Interviewer: The target is Prophage protein, possibly one domain of it, and the binder is a 76-residue minibinder.
Target sequence: MGRQELLEYLLREIEKCGFEIFAVDILPIPAAVNVDKKLMIYNFKEASPFEIAHELIHILNKDNHRGEYFDAINPQEVRANHEALLLLWEIFEANGGTYEYFNVFVDTTDAPFELAYSIISKEYSEIHDYIVDYISYFNVLESVNIYHFLDHYHLNYCLYELAEKEFKKIFKVA
Starting binder: MTEKEKEAMALIKETFDNKGFTEEEVKELARIIEGLVDDDYIDISGFDPEAGKSARRILKSLAEFLKEKLKEFEKK

Predicted starting complex, target first:
Amino acid sequence: MGRQELLEYLLREIEKCGFEIFAVDILPIPAAVNVDKKLMIYNFKEASPFEIAHELIHILNKDNHRGEYFDAINPQEVRANHEALLLLWEIFEANGGTYEYFNVFVDTTDAPFELAYSIISKEYSEIHDYIVDYISYFNVLESVNIYHFLDHYHLNYCLYELAEKEFKKIFKVA
Amino acid sequence: MTEKEKEAMALIKETFDNKGFTEEEVKELARIIEGLVDDDYIDISGFDPEAGKSARRILKSLAEFLKEKLKEFEKK
């Protein structure tokens, strides 16, 4: 399913929930929704499938209440991001997508790469162990060829920046 | 409003004027934006509390701008 088709699908799912949706290109934000009023507005030039799925999750969960405290870690927002990614991944798989095509998934949805990978890929959660093993196996002390590391463990090149960051952390602590 | 918010609103106004919206389109847009900002809750993708407050102020300013535009359409 292409980016346009996915966007249209998500918007139709929102309409099925009884929402009025208004599309504009003058909006300074990708999208905004008021669950109680069943109103949504989005920027048809800027909004991504990930951002629309995020709003759909709020609608499905009926997230119409901000807790007594608003801080950087809002449970409804964290849940919405997590569930939006799982929803988009389920759609991706239903259309023949597999983990081999993870880069296509991220490109299609505009999901934040590290967030998407942390939720969908077990390899992301295990990258520290791979790095420790690689350092021990090759006796690496100060620098590393990231592509050689990734190739050695048959890891997706989308992990390049994460691997680079994690290697730098380990070398600094050493 | 911050200086960046004022600049964003100025760009929005210019873009709006260039789009040539009809009176009916302005009425619907105004209704929707007023509905969105009617209470304290606006949900925005990639939520950051400070970004959300900024977006809310801009949307309120846009609602006021649209009301003024509707008054202009009401002149005969």
Everything said here about structures and effects is computed rather than measured: likely, perhaps, but unverified. The first mutant is L36K/D38N/D40E, on the binder's second helix and the loop after it. What happens?

Designer: It is predicted to diminish binding, so the start remains the baseline. There, Leu36 packs against the target's Ala32, Val33, Asn34, Leu39 and Ile41, while Asp38 forms a salt bridge with the target's Lys37. Asp40 has no steady contact. The model finds no dependable placement for the mutant, so there are no new contacts to read. A plausible reason is that Lys36 puts a charge in a largely greasy patch, but the three edits can't be separated.

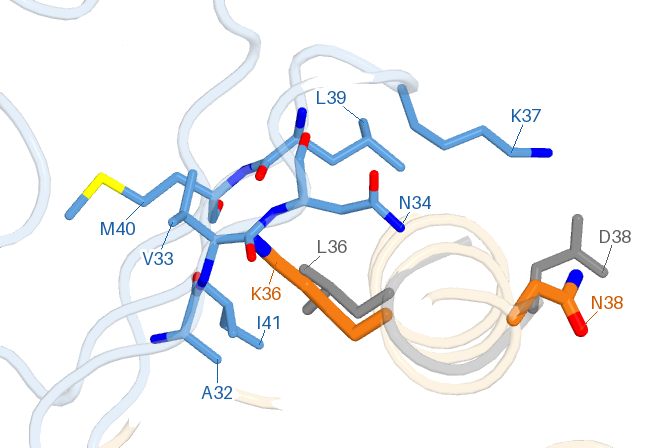
L36K and D38N laid onto the earlier pose, with old side chains gray, new ones orange and target residues blue, including Val33, Lys37 and Leu39. These views use one predicted model apiece and draw its polar contacts as dashes; some don't hold up in repeat predictions, and the text doesn't count them.

Interviewer: What about L36F/D39G, with an aromatic at the same helix position and glycine in the loop?

Designer: Predicted affinity is essentially unchanged, and the baseline stays. Phe36 keeps all of Leu36's contacts and adds the target's Met40. Gly39 removes an acid that sat close to the target's Asp36, a like charge. Against that, binder Asp38 loses its salt bridge with Lys37, and Tyr41 no longer packs on Arg66. Perhaps these gains and losses offset each other.

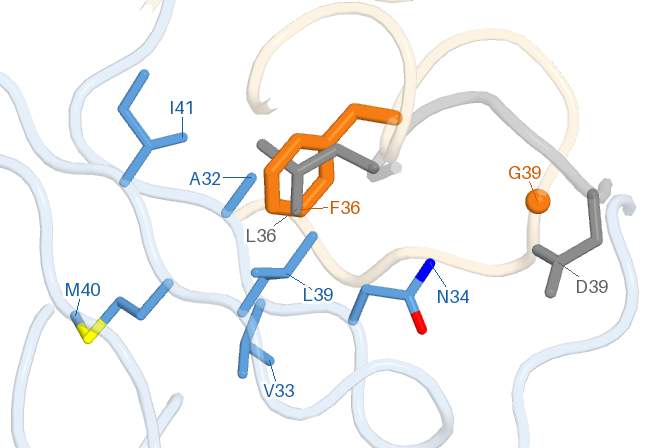
L36F and D39G near the target's Ala32, Val33, Asn34, Leu39, Met40 and Ile41.

Interviewer: Next is L29I/G35D/I44M: two helix-2 positions and one in the loop.

Designer: This mutant is predicted to destabilize the complex, so the baseline is kept. Before the edits, Leu29 packs on the target's Phe22, Gly35's backbone hydrogen-bonds to Asn34, and Ile44 packs on Ile29. Afterwards the binder has no reliable modelled position. The contacts therefore can't show which edit matters.

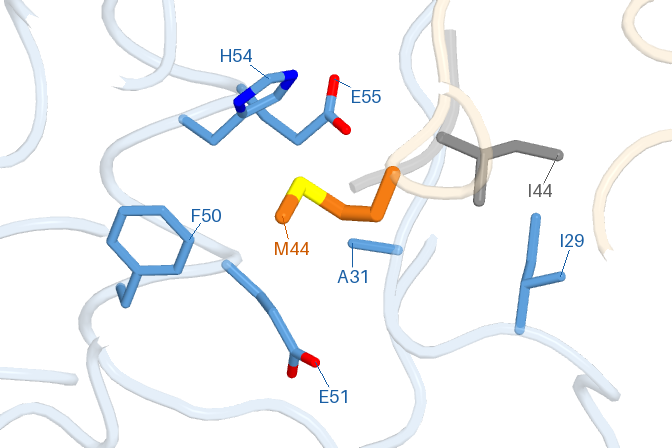
I44M near the target's Ile29, Ala31, Phe50, Glu51, His54 and Glu55.

Interviewer: Y41K/D43H/P49D changes two loop residues and the start of helix 3. How does it fare?

Designer: It is predicted to boost binding, and all three edits carry forward into a new baseline. Asp43 had sat near two target acids, Glu55 and Glu77; His43 instead hydrogen-bonds to both, keeps its bond to His58, and retains the paired backbone bonds with Val33. Lys41 trades Tyr41's contacts with Asp63 and Arg66 for a salt bridge with Asp36. Asp49 packs on Phe70, where Pro49 had packed on Asp71. Relief of charge repulsion at position 43 probably helps, though the edits arrive together.

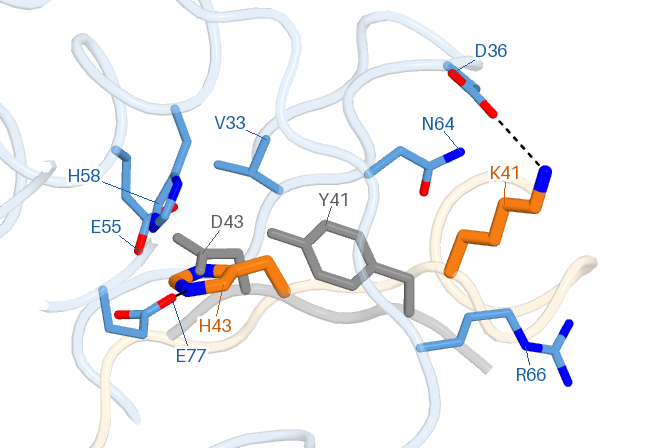
D43H and Y41K near the target's Val33, Asp36, Glu55, His58 and Glu77.

Interviewer: On that baseline, consider F16H/K41P/I44R, spanning helix 1 and the loop.

Designer: Expected affinity is greatly reduced, so none of it is kept. Phe16 only grazes the target's Ile26, but Lys41 pairs with Asp36 and Ile44 packs on Ile29. The mutant has no trustworthy pose. Proline can't reproduce lysine's charge, and Arg44 brings charge to a greasy contact; either could contribute, but the trial doesn't isolate them.

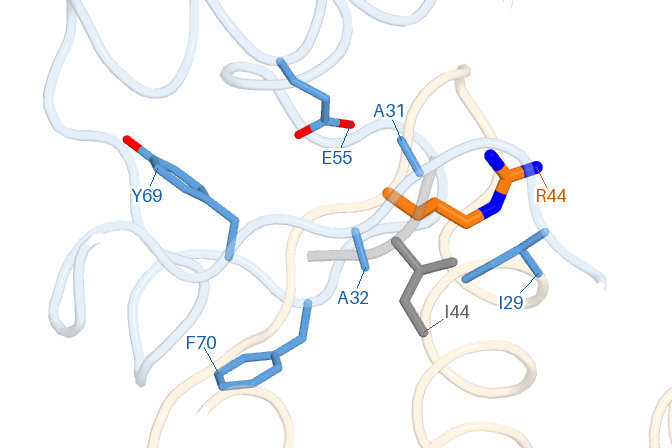
I44R near the target's Ile29, Ala31, Ala32, Glu55, Tyr69 and Phe70.

Interviewer: Then V37F/G46A/K53R, at the end of helix 2, in the loop and on helix 3?

Designer: This one is predicted to stabilize the complex by a large margin, and all three edits join the baseline. Ala46 makes a backbone hydrogen bond to the target's Tyr69 and packs on it, where Gly46 had no steady contact. Arg53 merely brushes Glu68, as Lys53 had brushed Phe70. Phe37 touches nothing steadily, as with Val37. Ala46's small nonpolar side chain may help beside Tyr69, but the contacts don't fully account for so large a gain.

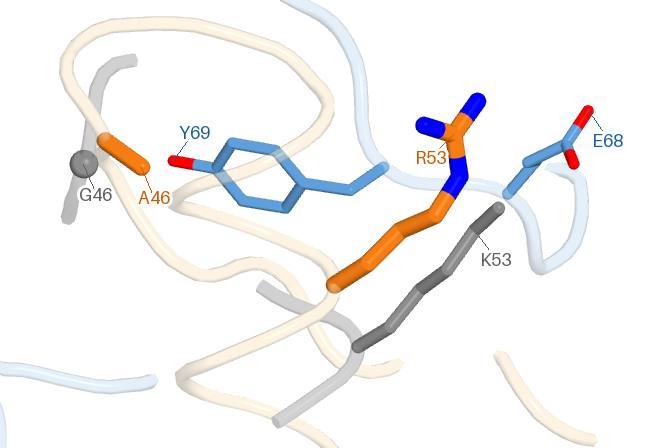
K53R and G46A near the target's Glu68 and Tyr69.

Interviewer: Now I12L/I33M/D40W, on helices 1 and 2 and in the loop.

Designer: It is predicted to diminish binding, leaving the baseline alone. Yet Trp40 packs on the target's Gly67 and Glu68, and Leu12 touches Ile26 as well as Pro28. Met33 still only skims Ile41. On the debit side, Asp40's paired backbone bonds with Gly67 disappear, and Thr15 stops packing on Ile26. The contacts give no clear verdict; extra aromatic surface evidently isn't enough here.

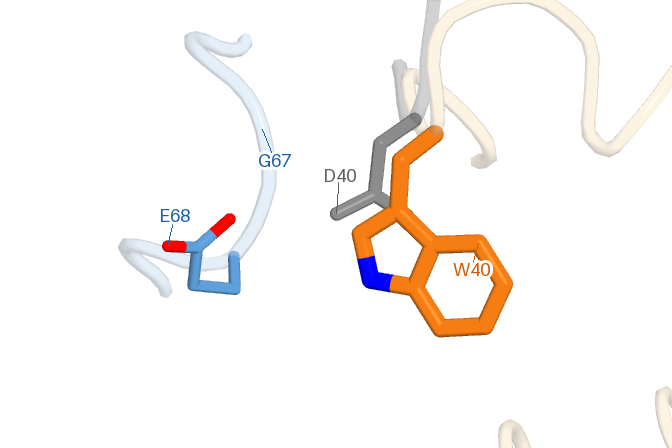
D40W near the target's Gly67 and Glu68.

Interviewer: How does I32Q/L36M/D38G do, with two helix-2 edits and one in the loop?

Designer: The complex is predicted to be strongly destabilized, and the baseline holds. Ile32 had packed on the target's Phe22 and Ile41, Leu36 on Ala32, Val33, Leu39 and Ile41, and Asp38 on Lys37. No dependable arrangement replaces them. Putting polar Gln32 against nonpolar neighbors is a likely cost, although the other edits may share the blame.

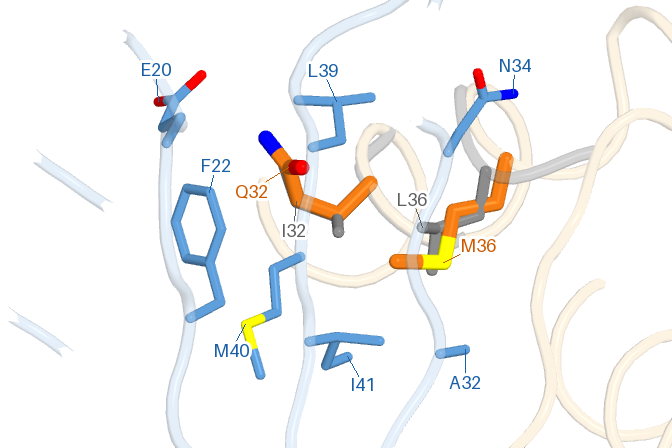
L36M and I32Q near the target's Phe22, Ala32, Leu39, Met40 and Ile41.

Interviewer: Methionine returns at 36 in E28Q/L36M/R53Y. What changes this time?

Designer: Predicted affinity falls, so the baseline is unchanged. Met36 remains packed on Ala32, Leu39 and Ile41, swapping Val33 for Asn34. Gln28 still packs on Phe22, and Tyr53 gains Phe70. However, Ile32 loses Ile41, and the backbone bonds from Gly35 and Asp38 to Asn34 vanish. Those losses may outweigh the new packing, but no single edit can be held responsible.

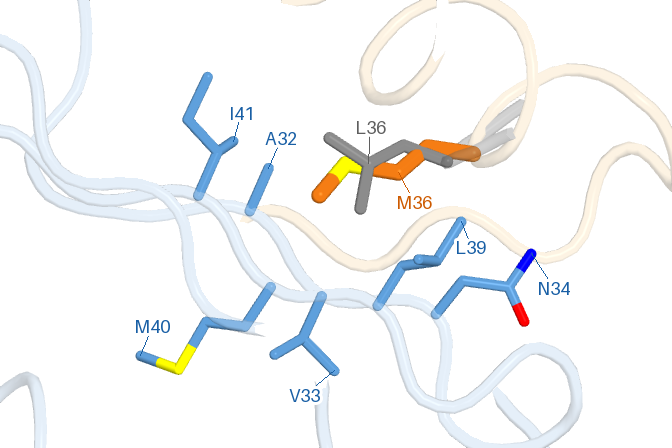
L36M near the target's Ala32, Val33, Asn34, Leu39, Met40 and Ile41.

Interviewer: And D38N/H43Y/D49P, which returns position 49 to its starting residue?

Designer: Binding is predicted to weaken severely; the baseline keeps Asp38, His43 and Asp49. His43 had bonded to Glu55, His58 and Glu77, as well as pairing its backbone with Val33. Tyr43 offers only a side-chain bond to His65's backbone. Asn38 bonds to Asn34 but stops packing on Lys37, and Pro49 loses Asp49's bond to Asp71's backbone. The lost polar contacts fit the decline, most visibly at 43.

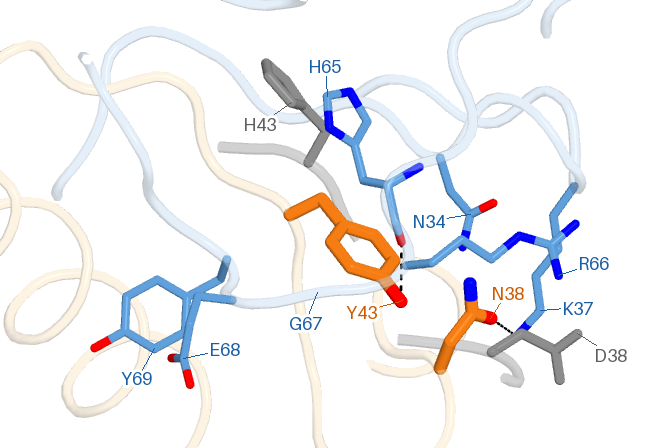
H43Y and D38N near the target's Asn34, Lys37, His65, Arg66 and Gly67.

Interviewer: Next, T15K/S45Y, on helix 1 and in the loop.

Designer: It is expected to enhance affinity, and both edits enter the baseline. Tyr45 packs on the target's Glu51 and His54, replacing Ser45's backbone bond to Tyr69. Lys15 still packs on Ile26, just as Thr15 did. The larger aromatic at 45 is the clearer contact gain, though the pair isn't tested separately.

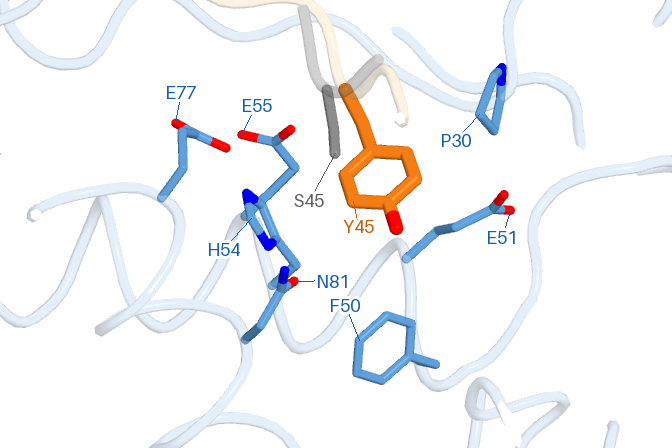
S45Y near the target's Pro30, Phe50, Glu51, His54 and Glu55.

Interviewer: What follows from K19R/G52Y, on helices 1 and 3?

Designer: No real change in predicted binding, so neither edit is adopted. Arg19 loses Lys19's salt bridge with the target's Asp25, despite having the same charge. Tyr52 packs on Gly67 and Phe70 and bonds to Gly67's backbone, where Gly52 made no steady contact. The gain and loss may cancel.

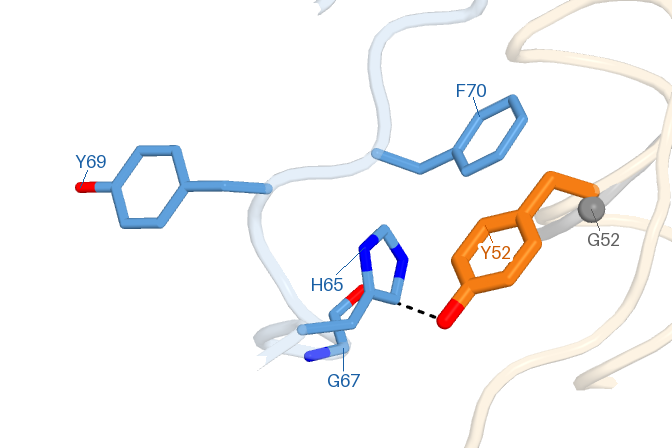
G52Y near the target's His65, Gly67, Tyr69 and Phe70.

Interviewer: I32V/D48S/R56F trims helix 2 and alters two positions near or on helix 3. Does that matter?

Designer: The complex is predicted to be about as stable as before, and the baseline stands. Val32 keeps Phe22 but loses Leu39. Phe56 packs on Gly67, Glu68 and Phe70, in place of Arg56's bond to Gly67's backbone. Position 48 just brushes Ala72 either way. Since Val32 remains nonpolar, its tolerance here is unsurprising.

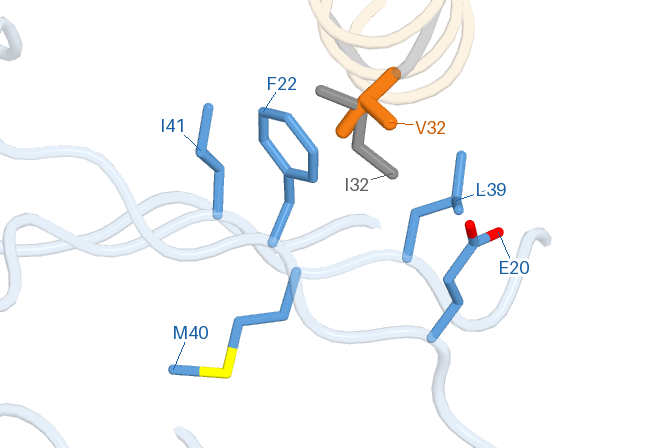
I32V near the target's Glu20, Phe22, Leu39, Met40 and Ile41.

Interviewer: How about F16Y/F47K, on helix 1 and in the loop?

Designer: Predicted affinity holds level, with no replacement of the baseline. Tyr16 has a looser touch on the target's Ile26 than Phe16, while residue 47 only skims Ala72 before and after. Tyrosine stays aromatic, which may explain why the change is tolerated.

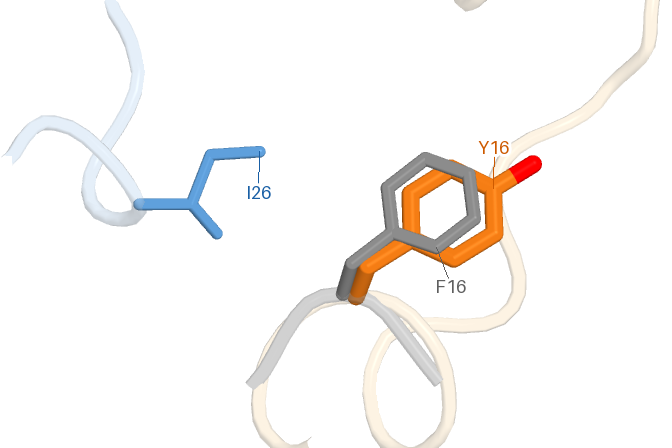
F16Y near the target's Ile26.

Interviewer: K41G/F73L removes the loop lysine and edits helix 3. What then?

Designer: Binding is predicted to be nearly the same, so Lys41 and Phe73 remain. Gly41 gives up the salt bridge with the target's Asp36 and makes only glancing contacts. Neither residue at 73 touches the target. Asp39 takes over the salt bridge with Lys37 from Asp38, possibly softening the loss.

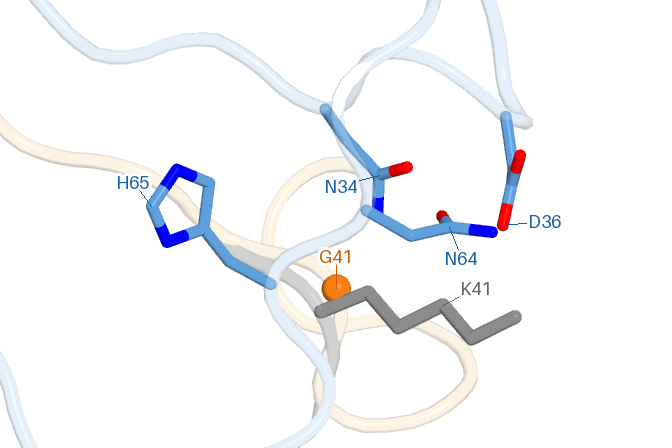
K41G near the target's Asn34, Asp36, Asn64 and His65.

Interviewer: And I12T/F16Y/I32V, across helices 1 and 2?

Designer: It neither boosts nor diminishes predicted binding appreciably, and the baseline is retained. Thr12 still packs on Pro28, Tyr16 on Ile26, and Val32 on Phe22, with Ile41 replacing Leu39. The main contacts survive these modest changes in size and polarity, consistent with the level result.

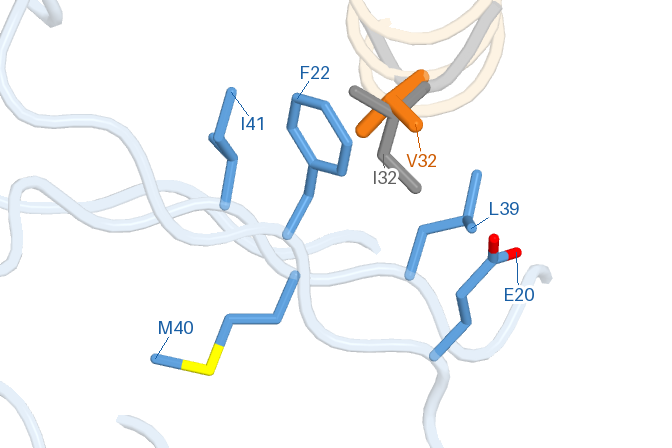
I32V near the target's Glu20, Phe22, Leu39, Met40 and Ile41.

Interviewer: Which design finishes best?

Designer: The T15K/S45Y mutant, which also carries Y41K/D43H/P49D and V37F/G46A/K53R. Its predicted binding is far better than the start's.
Final binder: MTEKEKEAMALIKEKFDNKGFTEEEVKELARIIEGLFDDDKIHIYAFDDEAGRSARRILKSLAEFLKEKLKEFEKK

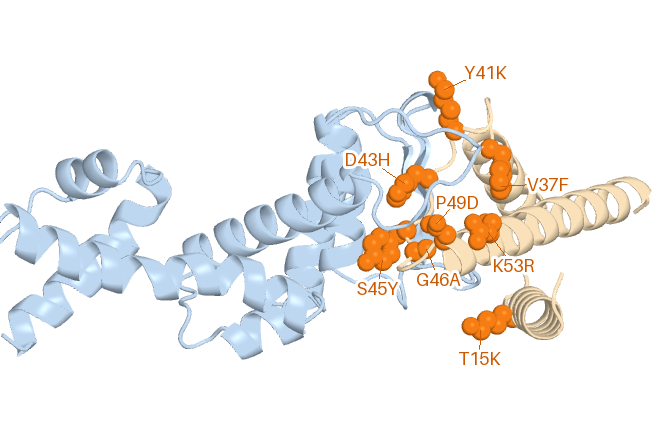
The whole final complex, with the target pale blue, the binder pale orange and side chains changed from the start as orange spheres.

Interviewer: So what does this target want from a binder?

Designer: The predictions favor a nonpolar helix-2 face: Leu29, Ile32 and Leu36 against Phe22, Ala32, Val33, Leu39 and Ile41. Valine at 32 is tolerated; glutamine there, or lysine at 36, appears only in weaker mutants. Phenylalanine at 36 is neutral alongside D39G, while both methionine mutants do worse.

In the loop, His43 suits Glu55, His58 and Glu77 better than Asp43 appears to, and the tyrosine swap coincides with a severe loss. Ile44 is best left nonpolar and unchanged, Ala46 and Tyr45 are favored, and Asp38 is worth keeping near Lys37. Asp49 looks preferable to proline, always with other edits present. Lys41 can pair with Asp36, but glycine does about as well.

On helix 1, nonpolar or aromatic contact with Ile26 and Pro28 seems useful but forgiving: Tyr16 and Thr12 are tolerated. Lys19 can pair with Asp25, though that bridge may be dispensable if contacts are gained elsewhere. Avoid acids facing Glu55 and Glu77, avoid polar or charged residues in the greasy patch, and don't assume that added contacts mean stronger binding: Trp40 gains some in a mutant predicted to be weaker.